A protein surface that mixes greasy side chains with charges of both signs poses a double problem: a binder must cover the hydrophobic parts without stranding the charged groups away from water or a partner. The bacterial putative mRNA interferase YoeB offers such a surface, built of helices and strands, and the binder here is a nanobody. All structures and effects on binding are computed rather than measured.

Target sequence: MNYTWEITNEAQLHFDFWSNSNNKSILRKIEKLVKEIDNSPRIGIGKPELLKRDLSGYWSRRINSEHRFVYHINDKDMIITIVSLRFHY

Starting nanobody: QVQLVESGGGLVRTGGSLRLSCAASGSYVSIFEAKWYRQAPGLQREWIATINFNGNTDYASSVEGRFTGSRENEETVYLYLNNLEPEDTAVYYCEVRLFLRTPTYWGQGTQVTVSS

Modelled complex:
């Protein structure tokens, strides 16, 4: 099963930040999370967590101790949207 | 700046084999999906193989069983060309889509020439 992947403008800026700083470990982790989420969007690596309060309905995976992969799952249209790739700032 | 380079082409006799390489370079690159095309003189560009991010491959019927696509790593994919025939003579191109980048990227192509 394969989802269509979208990315918000904010998350794109986060990805560009990591790419321009050539942070390979973070970029590799993001890729691994994308592959994992596409196969099993609610279980797997990175301690998947359903967020609450202002981000209710969004999911989170750990990139590392400081940063989170935040995404939304639309099973009706088979779309996953990346909302944030940087957190704690 | 992202660049895509095909290599591995050359002159080979009928029945021979070649390994084509498609390598992405830049600040950080990771191939999400790679497609191989070829264009013989006077003909339209023809899709021949796809290597998906999940490892699956698809082939055009004209090359299925003879050509094999594989991923070496995040930056490089291969196309193995076996049992080559003169009609396989063409410039071979790689088109890639990188993780979390919108446009696809094309290389300059690599010439394959199969002599009888």
């Amino acid at each position: 099963m394969n989802y269509t992947w979208e990315i918000t403008n904010e998350a794109q800026l986060h990805f560009d930040f990591w790419s321009n700083s050539n942070n390979k470990s973070i970029l590799r982790k993001i890729e691994k999370l994308v592959k994992e989420i596409d196969n099993s969007p609610r279980i797997g690596i990175g301690k998947p967590e359903l967020l609450k309060r202002d981000l209710s309905g969004y999911w989170s995976r750990r990139i590392n101790s400081e940063h989170r992969f935040v995404y939304h799952i639309n099973d009706k249209d088979m779309i996953i949207t990346i909302v944030s790739l940087r957190f704690h700032y | 700046q992202v660049q895509l380079v095909e290599s591995g082409g050359g002159l080979v006799r009928t029945g021979g084999s070649l390994r084509l390489s498609c390598a992405a370079s830049g600040s950080y690159v990771s191939i999400f999906e790679a497609k191989w095309y070829r264009q013989a003189p006077g003909l339209q560009r023809e899709w021949i193989a796809t290597i998906n991010f999940n490892g699956n491959t698809d082939y055009a019927s004209s090359v299925e069983g003879r050509f094999t696509g594989s991923r070496e790593n995040e930056e490089t994919v291969y196309l193995y060309l076996n049992n080559l025939e003169p009609e396989d003579t063409a410039v071979y191109y790689c088109e890639v889509r990188l993780f979390l980048r919108t446009p696809t990227y094309w290389g300059q192509g690599t010439q394959v020439t199969v002599s009888s």

Numbering is sequential along each chain and follows no antibody scheme. At the start, the binder's CDR1 hydrogen-bonds to target Glu31 through Tyr28 and Ser30, CDR2 lays Phe53 against target Lys35 and Asp38, and CDR3 sets Leu100 among target Ile7, Phe15 and Ile82. Each round is compared with the reference, the best design so far.

Round 1 combines F53I, N56R and L100F, and is predicted to strengthen binding. In CDR2, Ile53 adds target Val34 to its predecessor's contacts. Where Asn56 had no steady partner, the long, positive Arg56 forms a salt bridge with target Asp38 and a hydrogen bond to Asn39. Phe100 keeps target Phe15 but trades Ile7 and Ile82 for Leu27 and Ile30. The whole binder shifts, gaining hydrogen bonds from its Asn52 and Asn54, so no single change can take the credit. This design becomes the reference.

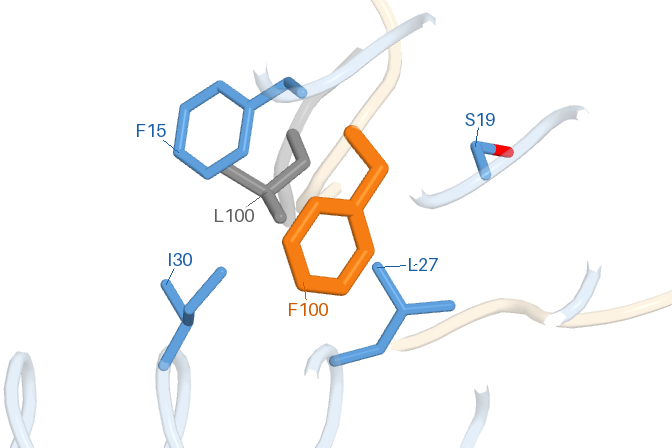
L100F near target Phe15, Leu27 and Ile30, with the old binder laid onto the new pose (old side chain gray, new orange, target blue). These views use one predicted model apiece and draw its polar contacts as dashes; the text follows the consensus of the predictions, so the two can differ.

Round 2, F32Y with R97H, is expected to hurt. In CDR3, Arg97 hydrogen-bonds to the backbone of target Trp5, whereas the shorter His97 makes no lasting contact. In CDR1, Tyr32 picks up a bond to that backbone but loses Phe32's packing against target Val34. The exchange appears not to pay, and the reference stands.

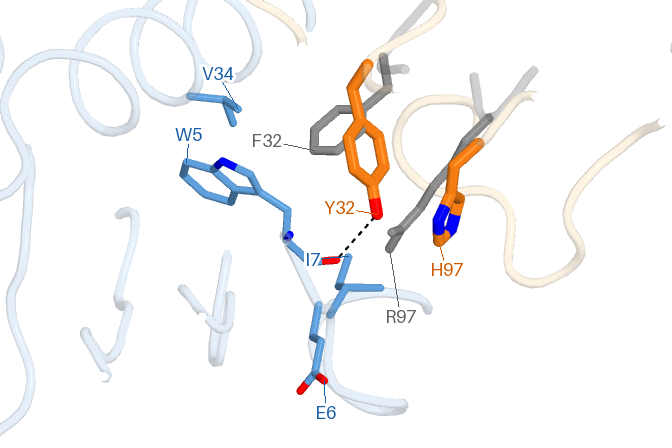
F32Y and R97H beside target Trp5, Glu6, Ile7 and Val34.

In round 3, F32Y, N54E and F100I are predicted to weaken binding greatly. The variant has no reliable placement, so its contacts are unknown. Binder Asn54 had bonded to target Lys35, Asp38 and Asn39, and a glutamate there might repel Asp38. All three changes are dropped.

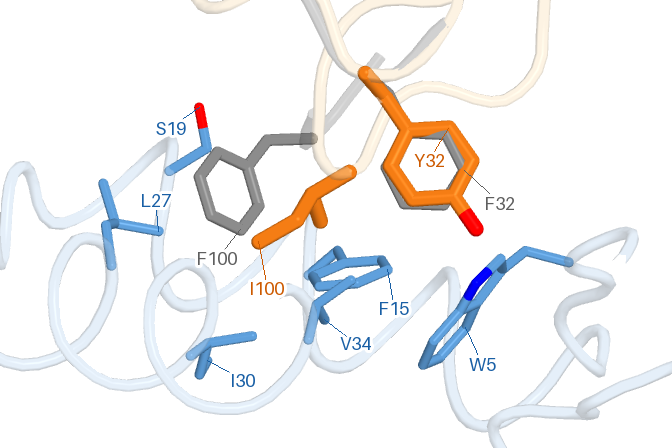
F100I and F32Y laid onto the reference pose, near target Trp5, Phe15, Leu27 and Val34.

Round 4 brings N52D and I53L, which are expected to help. Leu53 touches the same target residues as isoleucine: Val34, Lys35 and Asp38. Asp52 gives up hydrogen bonds to target Asn2 and Asp38 and only grazes Asn2, so local contacts do not explain the gain. It may arise elsewhere, as binder Tyr28 reaches target Phe15, and binder Phe100 gains target Ile7 and a backbone hydrogen bond to Gln12. Both changes are carried forward.

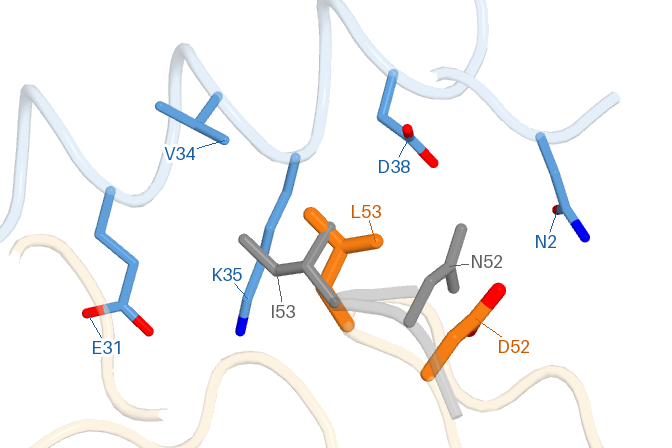
I53L and N52D with target Asn2, Val34, Lys35 and Asp38.

N54L, R56N and F100E, in round 5, are expected to hurt badly and are discarded. No dependable complex emerges. Leucine cannot supply Asn54's side-chain hydrogen bonds, asparagine lacks Arg56's charge, and Glu100 would bring an acid among the target's nonpolar Ile7, Phe15, Ile30 and Ile82.

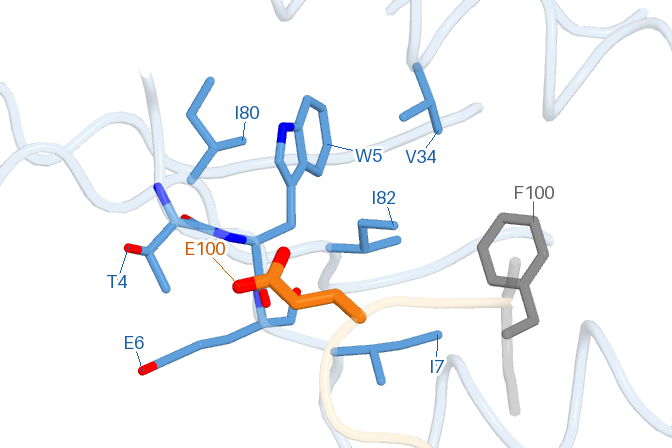
F100E laid onto the reference pose, near target Trp5, Ile7, Val34 and Ile82.

Round 6 tries Y28H, L53Y and F99I, which are predicted to weaken binding sharply. The binder's position becomes uncertain. Histidine may fall short of Tyr28's hydrogen bond to target Glu31, while isoleucine lacks the flat ring that Phe99 lays across target Glu31, Val34 and Lys35. The reference is unchanged.

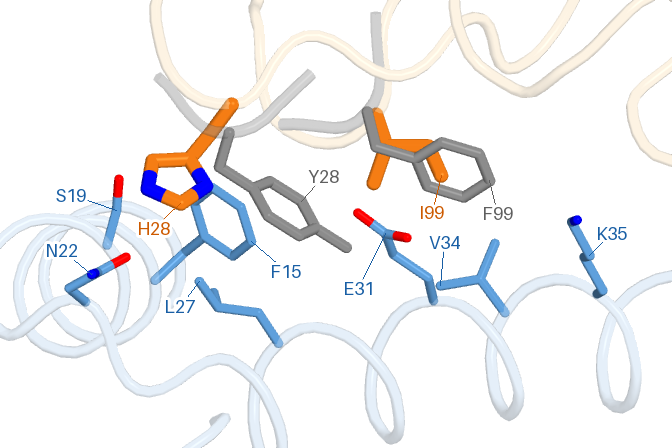
Y28H and F99I with target Phe15, Leu27, Glu31 and Val34.

In round 7, S27G, N54K and F100Y are expected to hurt severely, leaving no trustworthy arrangement. Binder Ser27 had no stable contact to lose. Lys54, however, would approach the like-charged target Lys35, and Tyr100 would add a hydroxyl to a hydrophobic patch. None is kept.

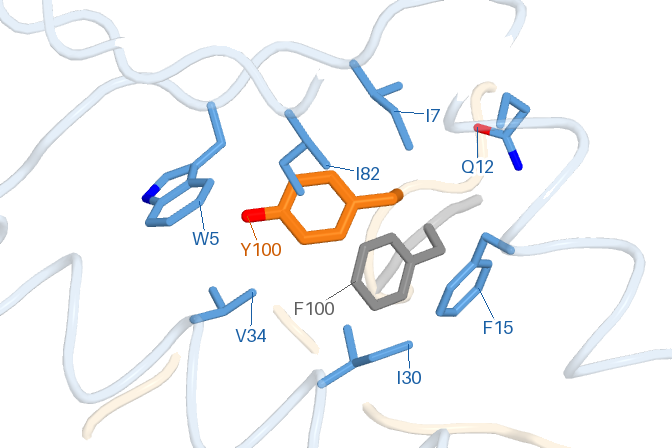
F100Y among target Ile7, Phe15, Ile30 and Ile82.

Round 8 pairs L53Y with F99G and is predicted to weaken binding greatly. Without a credible complex, only the old contacts offer clues: glycine removes Phe99's ring from the target helix, and tyrosine may fit poorly where Leu53 meets target Val34 and Lys35. The reference holds.

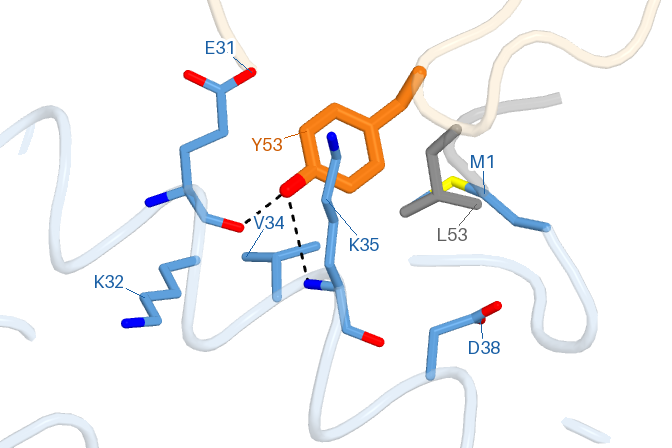
L53Y beside target Val34, Lys35 and Asp38.

L53K and F99D follow in round 9 and are expected to hurt badly. The binder finds no clear position. Both changes put charge where nonpolar side chains covered target Val34, and plausibly set Lys53 against target Lys35 and Asp99 against target Glu31. Neither is retained.

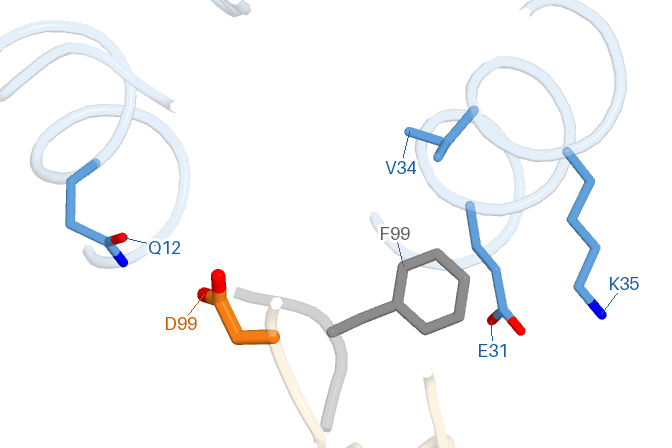
F99D laid onto the reference pose, near target Glu31, Val34 and Lys35.

Round 10, with L53Y, N54D and F100S, is predicted to weaken binding markedly and is set aside. The new contacts cannot be assigned, but serine is probably too small and polar to replace Phe100, and Asp54 could repel target Asp38.

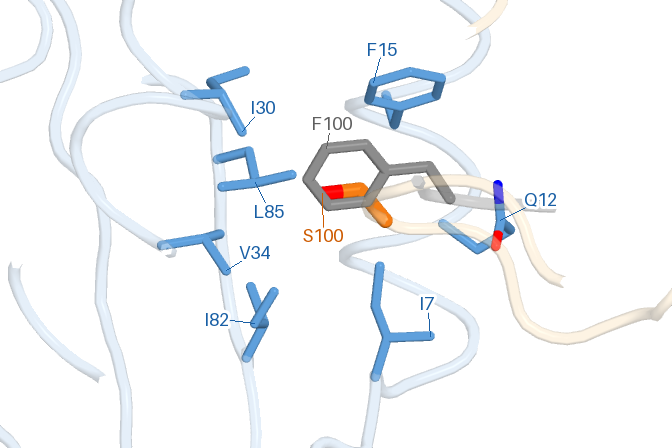
F100S with target Ile7, Phe15, Ile30 and Ile82.

In round 11, F32K and N54Y are expected to hurt greatly. The modelled complex is unreliable. Lysine removes the ring that binder Phe32 rests on target Trp5, and bulky tyrosine is unlikely to reproduce Asn54's compact hydrogen bonding. The reference stays.

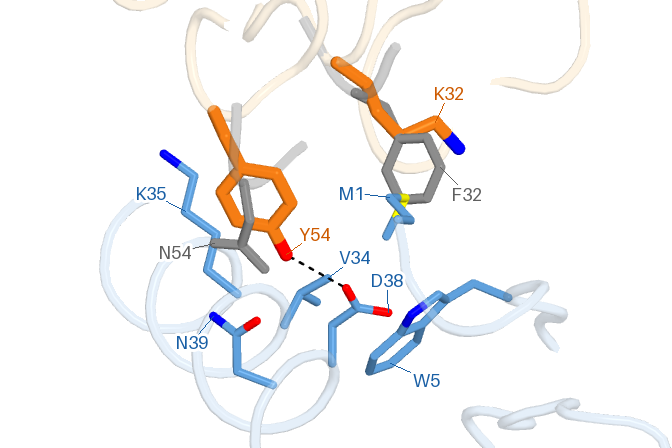
N54Y and F32K near target Trp5, Lys35, Asp38 and Asn39.

Round 12 introduces V29S and F99Y, which are predicted to strengthen binding. Binder position 29 has no steady target contact before or after, and Tyr99 keeps a ring on target Glu31 and Val34 while losing Lys35. The gains lie elsewhere: binder Ser30 hydrogen-bonds to target Arg28, and target Met1 receives packing from binder Phe32 and a backbone hydrogen bond from binder Asp52. A subtle settling of the loops may be responsible. Both changes enter the reference.

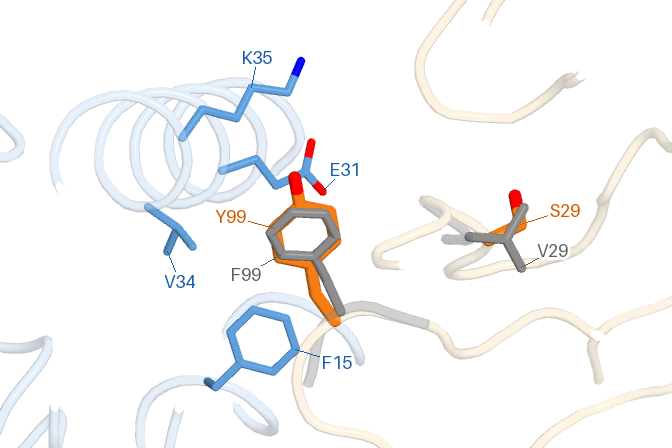
F99Y and V29S with target Phe15, Glu31, Val34 and Lys35.

D52W and R101Y, in round 13, are expected to hurt badly. Trp52 loses the aspartate's hold on target Met1, and binder Phe32 and Leu53 lose that residue too. In CDR3, Tyr101 keeps a hydrogen bond to target Ser19 and leans on Phe15, but forfeits arginine's salt bridge with target Asp16. The added ring contact seems poor compensation, and the pair is dropped.

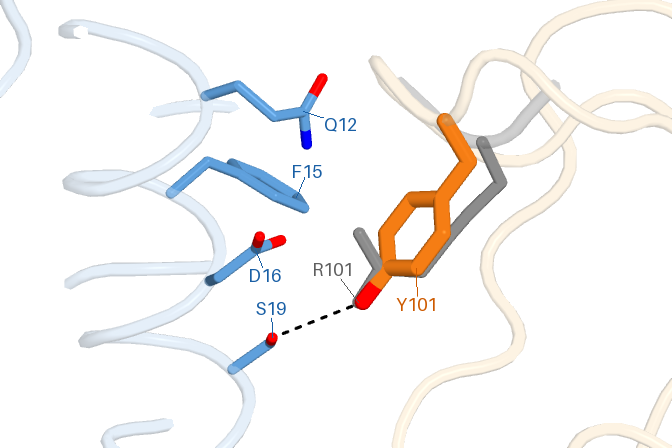
R101Y beside target Gln12, Phe15, Asp16 and Ser19.

Round 14 makes S30K and D52T, predicted to weaken binding sharply. No convincing placement results. Little Ser30 had bridged target Arg28 and Glu31, where lysine may be too long and repelled by the arginine, and Thr52 may lose the bond to target Met1. The reference remains.

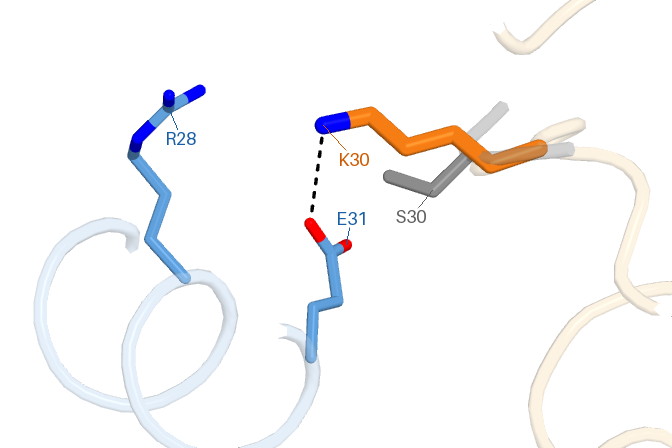
S30K with target Arg28 and Glu31.

In round 15, Y28W and Y99Q are expected to hurt greatly and are rejected. Trp28 extends its packing to target Arg28 but loses tyrosine's hydrogen bond to Glu31. Gln99 still touches target Glu31 and Val34, though without a ring. The bonds from binder Ser30 to target Arg28 and from binder Asp52 to target Met1 also vanish, suggesting that wider packing does not replace well-placed polar groups here.

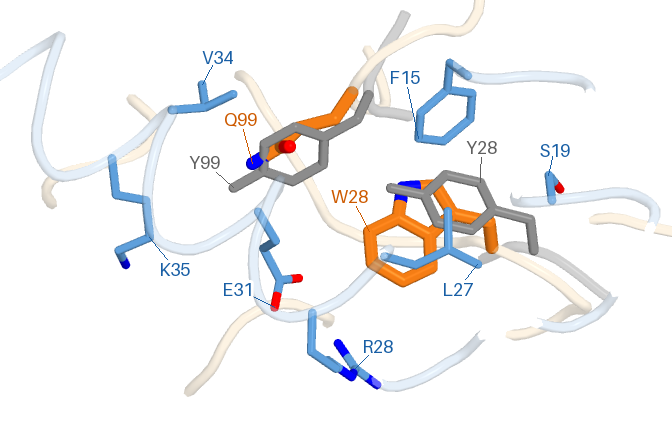
Y28W and Y99Q near target Phe15, Arg28, Glu31 and Val34.

Round 16 tests F32V, R56K and F100L, which are predicted to weaken binding severely, with no dependable complex. Smaller side chains would probably cover less of target Trp5 and the patch around Phe15, and lysine lacks the forked head with which Arg56 engages target Asp38 and Asn39. The reference stands.

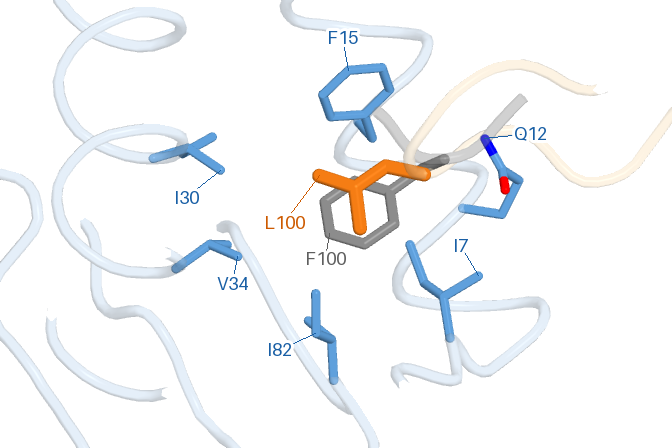
F100L among target Ile7, Phe15, Val34 and Ile82.

Y28R and F100G, in round 17, are expected to hurt badly. The binder cannot be placed with confidence. Its new arginine could in principle pair with target Glu31, but the design sheds both rings that lay against target Phe15, a likely cost. Neither change is kept.

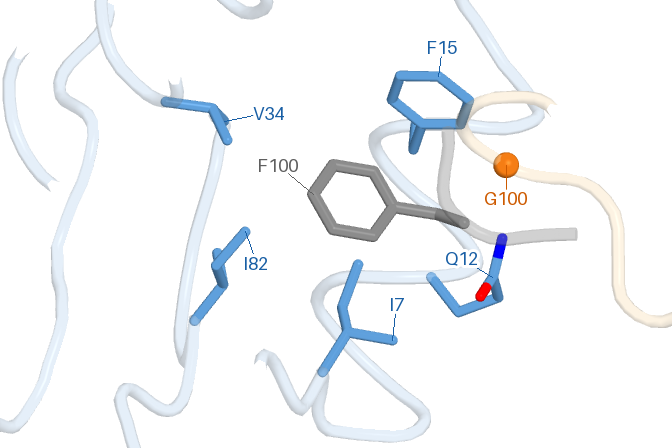
F100G laid onto the reference pose, near target Ile7, Phe15, Val34 and Ile82.

The best design is the reference from round 12. It carries V29S, N52D, F53L, N56R, F99Y and L100F, and is predicted to bind far more strongly than the start.

Final nanobody: QVQLVESGGGLVRTGGSLRLSCAASGSYSSIFEAKWYRQAPGLQREWIATIDLNGRTDYASSVEGRFTGSRENEETVYLYLNNLEPEDTAVYYCEVRLYFRTPTYWGQGTQVTVSS

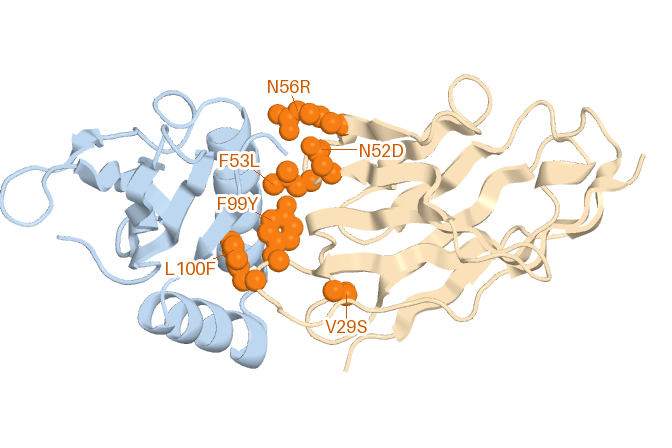
The final complex, with the target pale blue, the binder pale orange and side chains that differ from the start as orange spheres.

Because changes always come in groups, the preferences at single positions are inferences. The predictions favor a hydrophobic center: the binder's Phe100 among target Ile7, Phe15, Val34 and Ile82, its Leu53 and an aromatic residue at 99 over target Val34, and its Phe32 on target Met1 and Trp5.

Around that center they favor polar side chains of suitable reach: Tyr28 and Ser30 for target Glu31, Asp52 for the backbone of target Met1, Asn54 for target Lys35 and Asn39, and arginines at 56 and 101 for target Asp38 and Asp16. They argue against charged or very small residues at the central positions, bulky ones at 52 and 54, and giving up a hydrogen bond or salt bridge for a larger ring.